Client: What surface does this nanobody cover on SorB, the cytochrome subunit of sulfite dehydrogenase from Pseudomonadota?

Target: MKKYLVAAVSVFVFSTQAYAQEQGRELFLTGAKPIACAVCHTLADAGSAGAIGPDLDELKPGKEQILKVMKEGMGAMPSFAQTMSDEERDAVATYVSSVAGQ

Starting nanobody: QVQLQESGGGLVQAGGSLRLSCAASGTISRVFDVGWYRQAPGKERELVASIILGIIIYYADSVKGRFTISRDNAKNTVYLQMNSLKPEDTAVYYCAVKVALPYDPYGSTDYWGQGTQVTVSS

Co-folded model of the target and the binder:
């Protein structure tokens, strides 16, 4: 009984994390507006090789820094504040910060 | 220094069309993006349309299919063709450009026009 309860809790938690990472990954690859992140950024987990912006595997940005830059923009990177919801930006930032440099 | 001047606004009946122009002058370095924004009374300024890195075009959902952004690089001018206008499109329309700072690969600065009023009557 206790072993099954522990296994069930672990599977449930893992499944919700995998779903959240996949949402962020899809936004990174194709869904982000006005432009997909993969067009400009290298991130090996996503299979992207964009070179217009920094290589995210080298930069290894934290989640809060990613959110700040997505909201404000930086140089050639546009602001996503008006083109993506808070939830969408959070999903991308969570994904990138969890996989960059892995 | 970049100076932007909007023109082409005015009063138009619902269903009508207007073409806005944004002429840029001064010393213009590399342009990262150019966009049209609008602000209705009591509302926050919102992005309407933009050209990013010279080739990627974005439209807000509220104007998609009715508005077209374009540019004439020889004249340093950006246009917004507005068709099928609705009273909800009534606002002051601004153009803005984001340009690269010299000698700073991540730096940019924004320049804003003074705005042109668009009023769409029923």

Consultant: Mostly loops. One stretch of the target presents Pro34 and Ile35, another runs from Met74 to Pro78, and Gln82 and Thr83 follow. Numbering is sequential along each chain, with no antibody scheme. All structures and outcomes here are computed predictions rather than measurements.

Client: How does I56P compare with the starting design? The binder's Ile56, in CDR2, rests on the target's Ile35.

Consultant: It probably underperforms, and no reliable binding pose emerges. Proline may shorten the hydrophobic reach and strain the backbone. The starting design is the current lead.

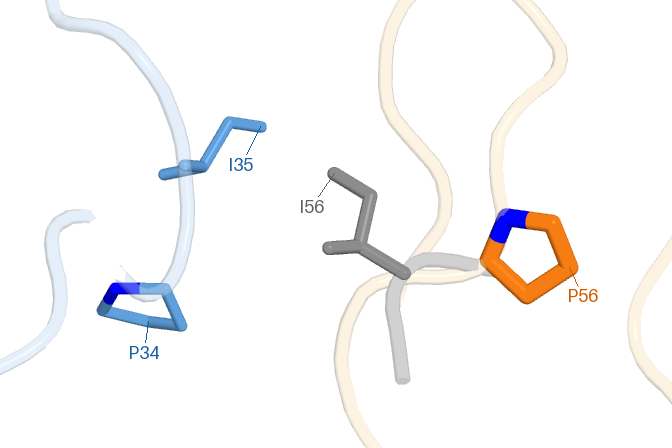
I56P near target Pro34 and Ile35, with the old side chain gray, the new one orange and target residues blue. Only one of the repeated predictions is pictured each time, with dashes for its possible hydrogen bonds; the text counts only contacts that most of the models share.

Client: Which way does binding move with D33N and Y58L? In CDR1, Asp33 grazes the target's Pro78; in CDR2, Tyr58 lies against its Pro34 and Thr83.

Consultant: Downward, by prediction, with no dependable pose. Losing the ring may matter, but this round cannot separate the changes.

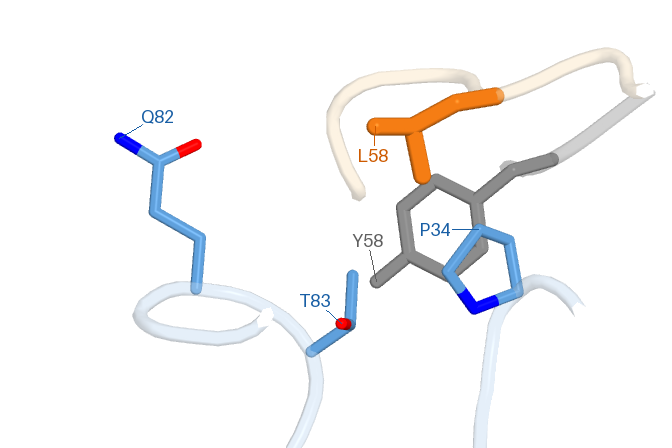
Y58L beside target Pro34, Gln82 and Thr83.

Client: Are I56V, K98Q, G107A and S108Y worth it? Ile56 contacts target Ile35. In CDR3, Lys98 hydrogen-bonds to the target backbone at Gly75 and Met77, while Gly107 and Ser108 brush Gly75.

Consultant: Probably not; binding is predicted to fall, and the placement is uncertain. Glutamine lacks lysine's attraction to backbone carbonyls through charge, though any of the four could be responsible.

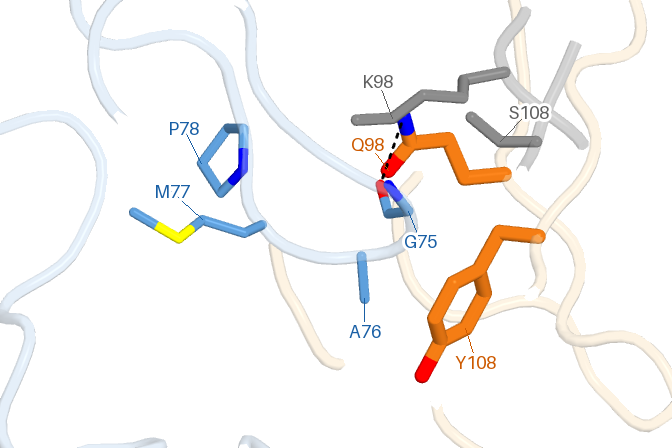
K98Q and S108Y by target Gly75, Ala76, Met77 and Pro78.

Client: Is Y58L alone an improvement or a liability? That tyrosine covers target Pro34 and Thr83.

Consultant: A predicted liability, without a trustworthy pose. Aromatic faces stack well on proline, which leucine presumably cannot imitate. This change could explain the earlier pair's result by itself.

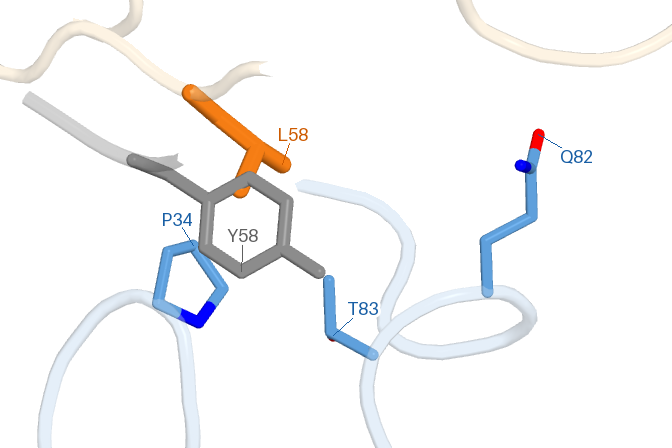
Y58L alone, with target Pro34, Gln82 and Thr83.

Client: How do Y58T and K98V compare? They replace the ring on target Pro34 and Thr83 and the amine bonded to target Gly75 and Met77.

Consultant: They probably underperform the current lead, and the model cannot place the binder firmly. Threonine is short and valine's side chain cannot hydrogen-bond, so either might contribute.

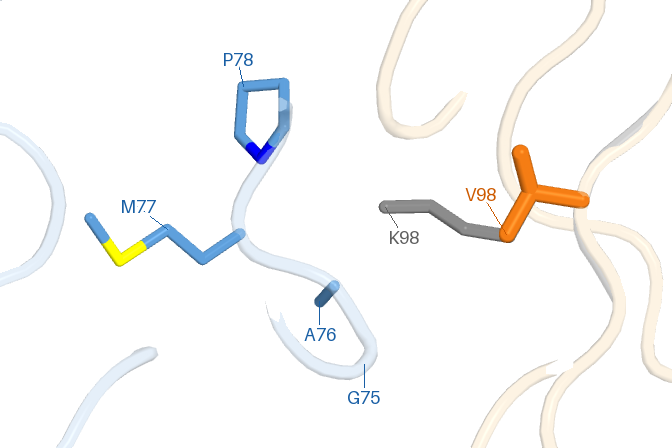
K98V laid onto the earlier design's pose, by target Gly75, Ala76, Met77 and Pro78.

Client: Which direction for G107P? The CDR3 glycine only skims the target's Gly75.

Consultant: Predicted binding goes down, with no settled pose. So faint a contact explains little; proline may forbid a loop shape that glycine allows.

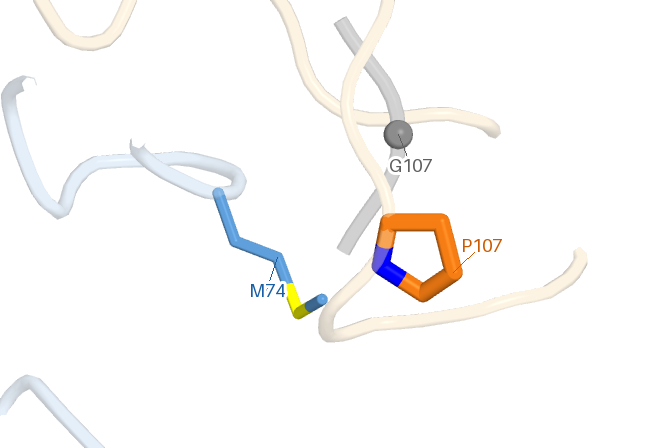
G107P near target Met74.

Client: Is Y58Q worthwhile, in place of the tyrosine against target Pro34 and Thr83?

Consultant: Probably not; weaker binding is expected, and no convincing pose appears. With leucine also falling short, neither polarity nor hydrophobicity alone seems to replace the ring.

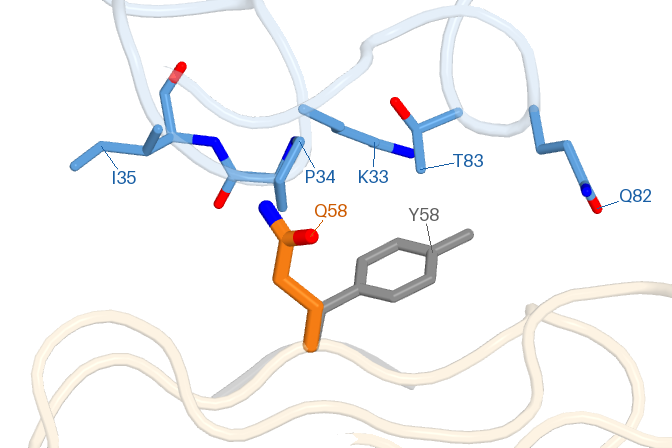
Y58Q laid onto the earlier design's pose, with target Lys33, Pro34, Ile35, Gln82 and Thr83.

Client: Do F32R, D33I, I52L and L53F help or hurt? In CDR1, Phe32 covers target Gly75 and Ala76, and Asp33 grazes Pro78. In CDR2, the binder's Ile52 sits on Pro34, and Leu53 brushes the target's Ile52 and Ala76.

Consultant: Together they are predicted to hurt, leaving the pose unresolved. Charge replacing a nonpolar contact is one suspect among four.

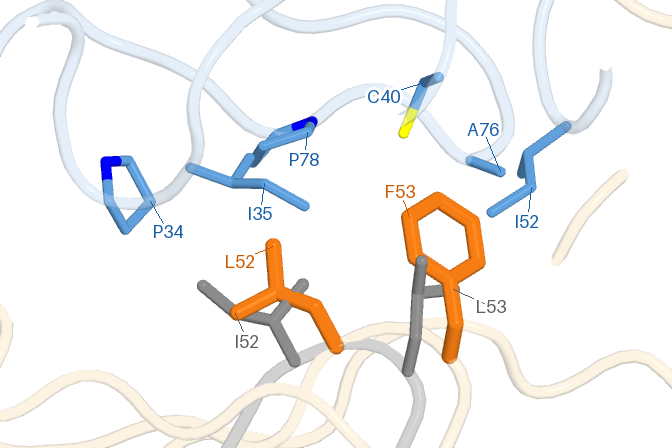
L53F and I52L among target Pro34, Ile35, Cys40, Ile52, Ala76 and Pro78.

Client: How does Y106L measure up? Tyr106, in CDR3, leans on target Met74 and shares a backbone hydrogen bond with Gly75.

Consultant: It probably trails the current lead, with no reliable pose. Leucine could make the same backbone bond, so the likelier loss is the favorable contact between ring and methionine.

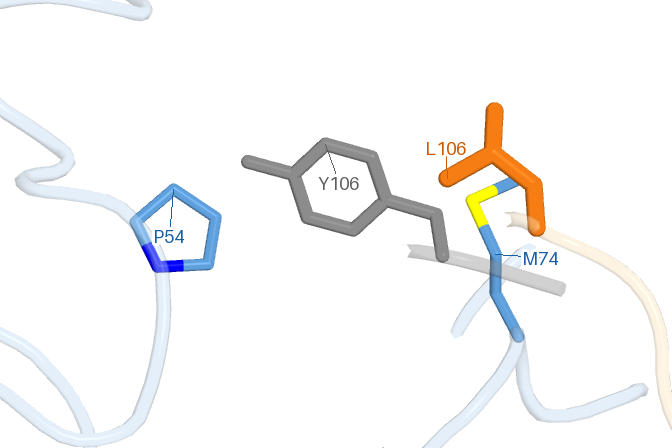
Y106L beside target Pro54 and Met74.

Client: Where does binding go with L53F, I56V, K98N and G107N? On the target, Leu53 brushes Ile52 and Ala76, Ile56 meets Ile35, Lys98 bonds to Gly75 and Met77, and Gly107 skims Gly75.

Consultant: Down, the model suggests, without a clear placement. Asparagine may be too short to reach those backbone groups, but nothing isolates it.

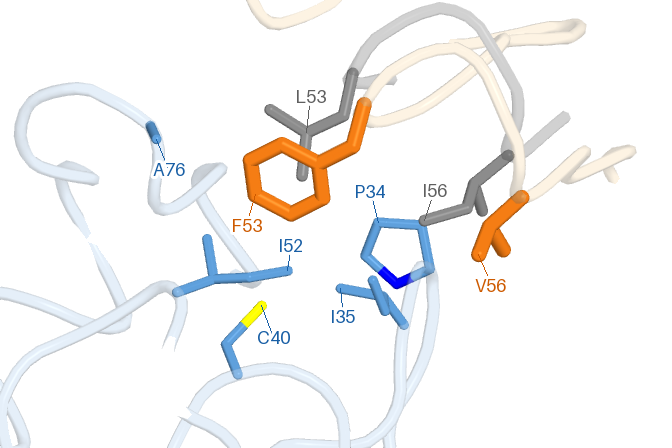
L53F and I56V among target Pro34, Ile35, Cys40, Ile52 and Ala76.

Client: Are F32D and I52F worth making? Phe32 covers target Gly75 and Ala76, and the binder's Ile52 contacts Pro34.

Consultant: Probably not; predicted binding drops and the pose is doubtful. Aspartate could repel backbone oxygens, or phenylalanine could crowd the proline.

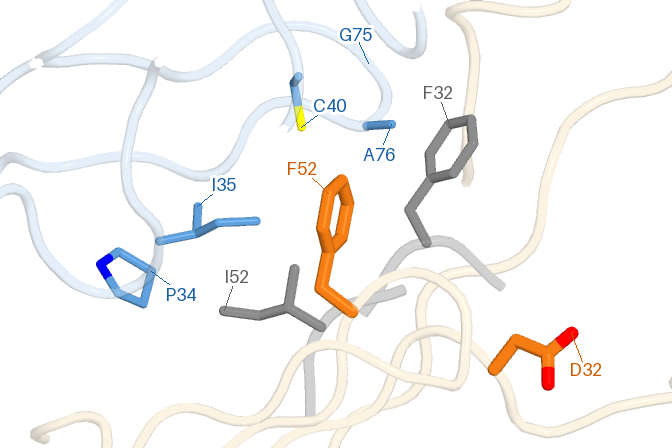
I52F and F32D with target Pro34, Ile35, Cys40, Gly75 and Ala76.

Client: Is I52G an asset or a liability? The binder's isoleucine rests on target Pro34.

Consultant: A liability in the prediction, with no credible pose. Removing the side chain probably leaves a gap over the proline.

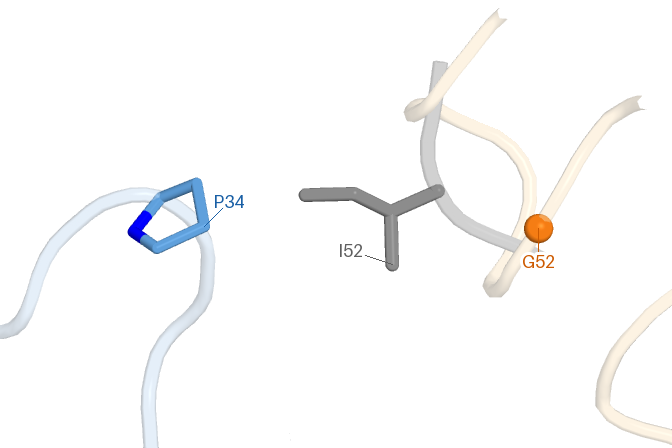
I52G next to target Pro34.

Client: How does F32R alone compare? The ring lies across target Gly75 and Ala76.

Consultant: It probably does worse, and no firm pose results. This small, uncharged patch seems to prefer a nonpolar cover. The starting design remains the current lead.

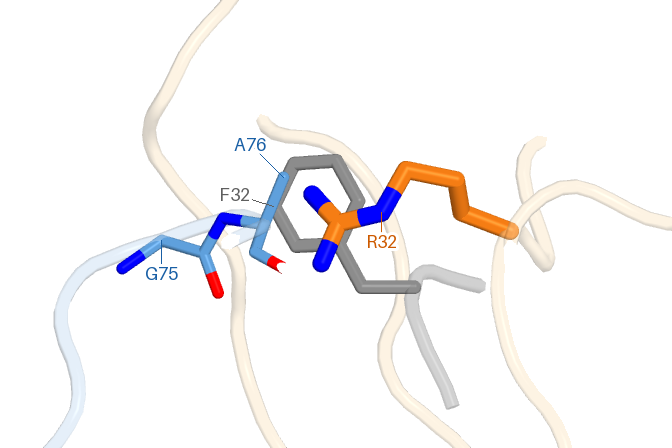
F32R by target Gly75 and Ala76.

Client: Which direction for S50L? Ser50, in CDR2, has no consistent target contact.

Consultant: Upward: binding is predicted to improve. Leucine only grazes the target's Pro34, but its neighbors gain contacts: binder Ile52 with Ile35, Leu53 with the target's Ile52, and Tyr58 with Lys33. It may fill a gap and seat CDR2 better. S50L carries forward.

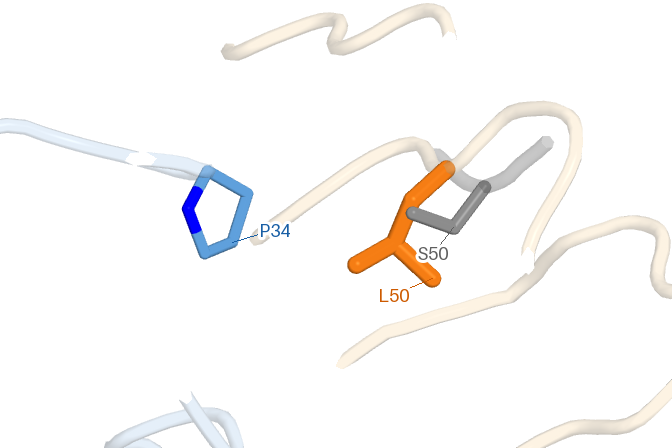
S50L beside target Pro34.

Client: Are D33I and I56W worth it? Asp33 now has no stable contact, and Ile56 touches target Ile35.

Consultant: Probably, yes; a large gain is predicted. The binder's Ile33 settles on Pro78, Trp56 spans the target's Ile35, Val39 and Ile52, and Leu53 gains Ala76, although Lys98 loses its bond to Gly75. Burying more hydrophobic surface likely outweighs that loss. Neither change can take sole credit, and both join the current lead.

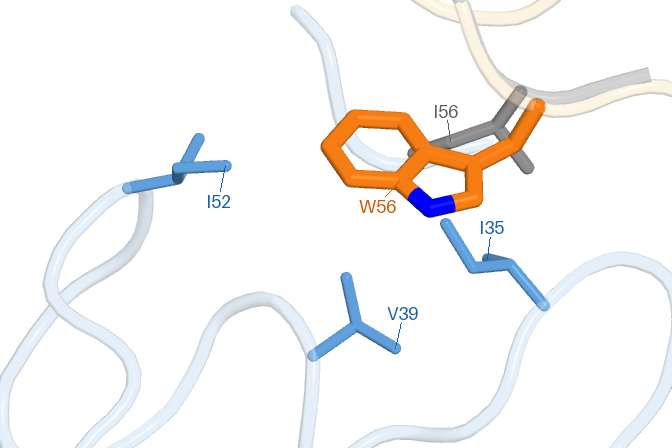
I56W with target Ile35, Val39 and Ile52.

Client: Do F32V and L50Y help or harm? Phe32 covers target Gly75 and Ala76, and Leu50 now presses on Pro34.

Consultant: They are predicted to do considerable harm. Tyr50 still meets Pro34, but Val32 reaches only Ala76, which Leu53 lets go. Thinner packing may contribute, and relieving a like-charge encounter between binder Lys64 and target Lys33 does not compensate.

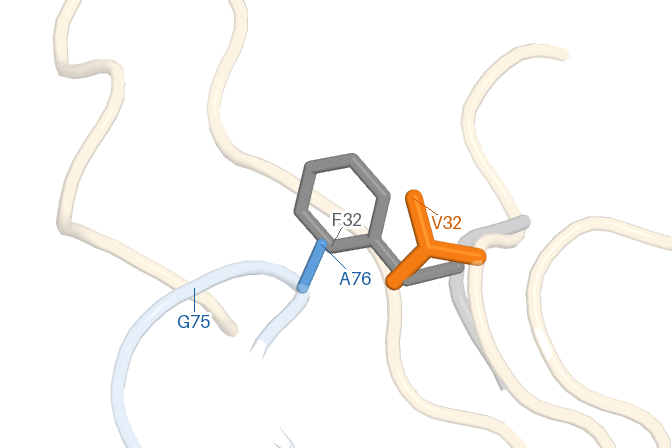
F32V by target Gly75 and Ala76.

Client: How does L50Y alone compare, replacing the leucine on target Pro34?

Consultant: It probably falls far below the current lead. Tyrosine keeps the Pro34 contact, so the contacts don't explain it; the ring may be too bulky or its hydroxyl poorly accommodated. It could account for the previous round without F32V.

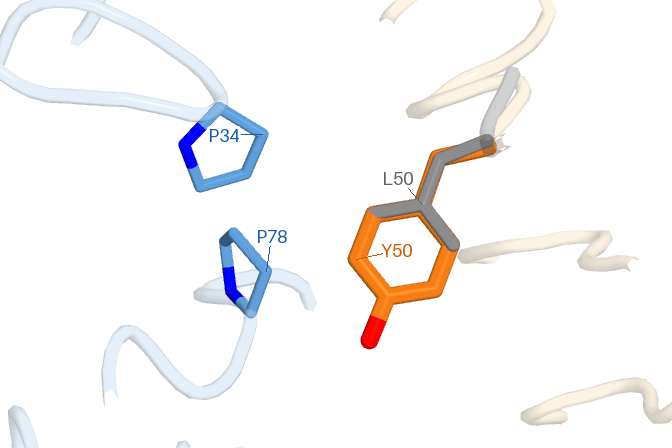
L50Y near target Pro34 and Pro78.

Client: Which way with F32L, I55R, W56F and K98R? Phe32 covers target Gly75 and Ala76, CDR2's Ile55 has no regular contact, Trp56 spans the target's Ile35, Val39 and Ile52, and Lys98 now just brushes Gly75.

Consultant: Upward, by prediction. Leu32 and Phe56 preserve their predecessors' contacts, Arg55 grazes the target's Ile52, and Arg98 hydrogen-bonds to the backbone of Gly75 and Met77. The binder's Ile52 gains Pro78, and its Lys64 no longer sits close to target Lys33. Arginine's reach and multiple donors plausibly help at 98, though no change is isolated. All four are kept.

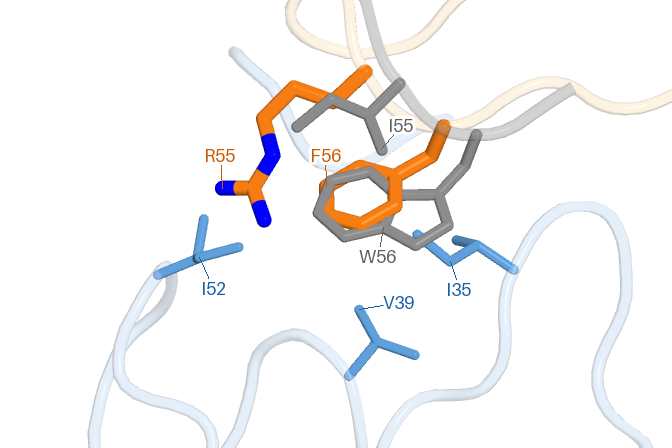
W56F and I55R with target Ile35, Val39 and Ile52.

Client: Are L32N and Y106F worthwhile? Leu32 sits on target Gly75 and Ala76, and Tyr106 on Met74.

Consultant: Probably not; binding is predicted to decline. Asn32 keeps both contacts, Phe106 touches target Pro54 and Met74 and bonds backbone to backbone with Gly75, and Arg98 swaps its Gly75 bond for one to Glu72's backbone. Burying a polar amide may be costly, but the missing hydroxyl could matter too. The current lead stands.

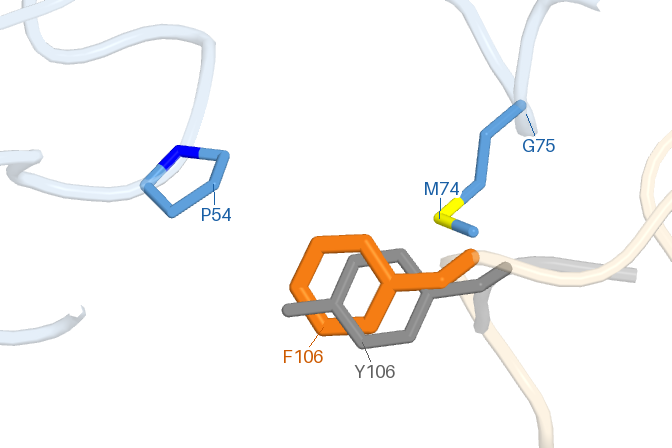
Y106F with target Pro54, Met74 and Gly75.

Client: So which design is best overall?

Consultant: The one carrying F32L, D33I, S50L, I55R, I56F and K98R. It is predicted to bind far better than the start, with a confidently modelled interface.

Final nanobody: QVQLQESGGGLVQAGGSLRLSCAASGTISRVLIVGWYRQAPGKERELVALIILGRFIYYADSVKGRFTISRDNAKNTVYLQMNSLKPEDTAVYYCAVRVALPYDPYGSTDYWGQGTQVTVSS

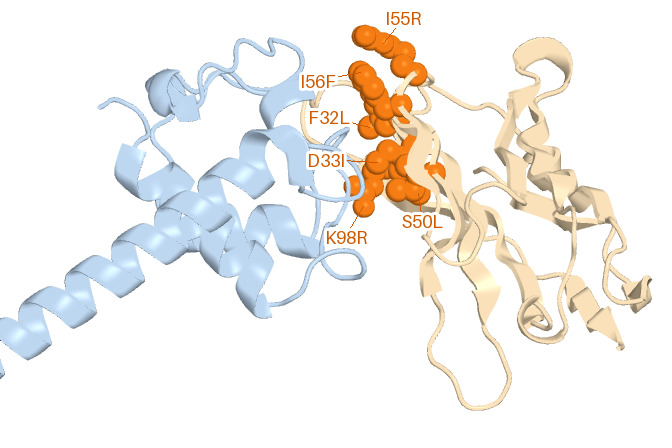
The whole final complex, target pale blue and binder pale orange, with side chains that differ from the start as orange spheres.

Client: What does this target want from a binder?

Consultant: The predictions favor a fitted hydrophobic cover from CDR2. Leu50, the binder's Ile52 and aromatic Tyr58 surround target Pro34, while a ring at 56 spans the target's Ile35, Val39 and Ile52. Along the target's other loop, they favor nonpolar Leu32 over Gly75 and Ala76, Leu53 on Ala76, Ile33 on Pro78 and Tyr106 on Met74, with a long, positive donor such as Arg98 for the backbone. In the framework, Arg45 and Leu47 make backbone hydrogen bonds to target Gln82, and Asp61 forms a salt bridge with Lys33, though none was varied.

They disfavor arginine at 32, tyrosine at 50, glycine at 52, proline at 56 or 107, and losing the ring at 58 or 106. Several favored residues arrived in groups, so the evidence supports their combination more firmly than any one of them.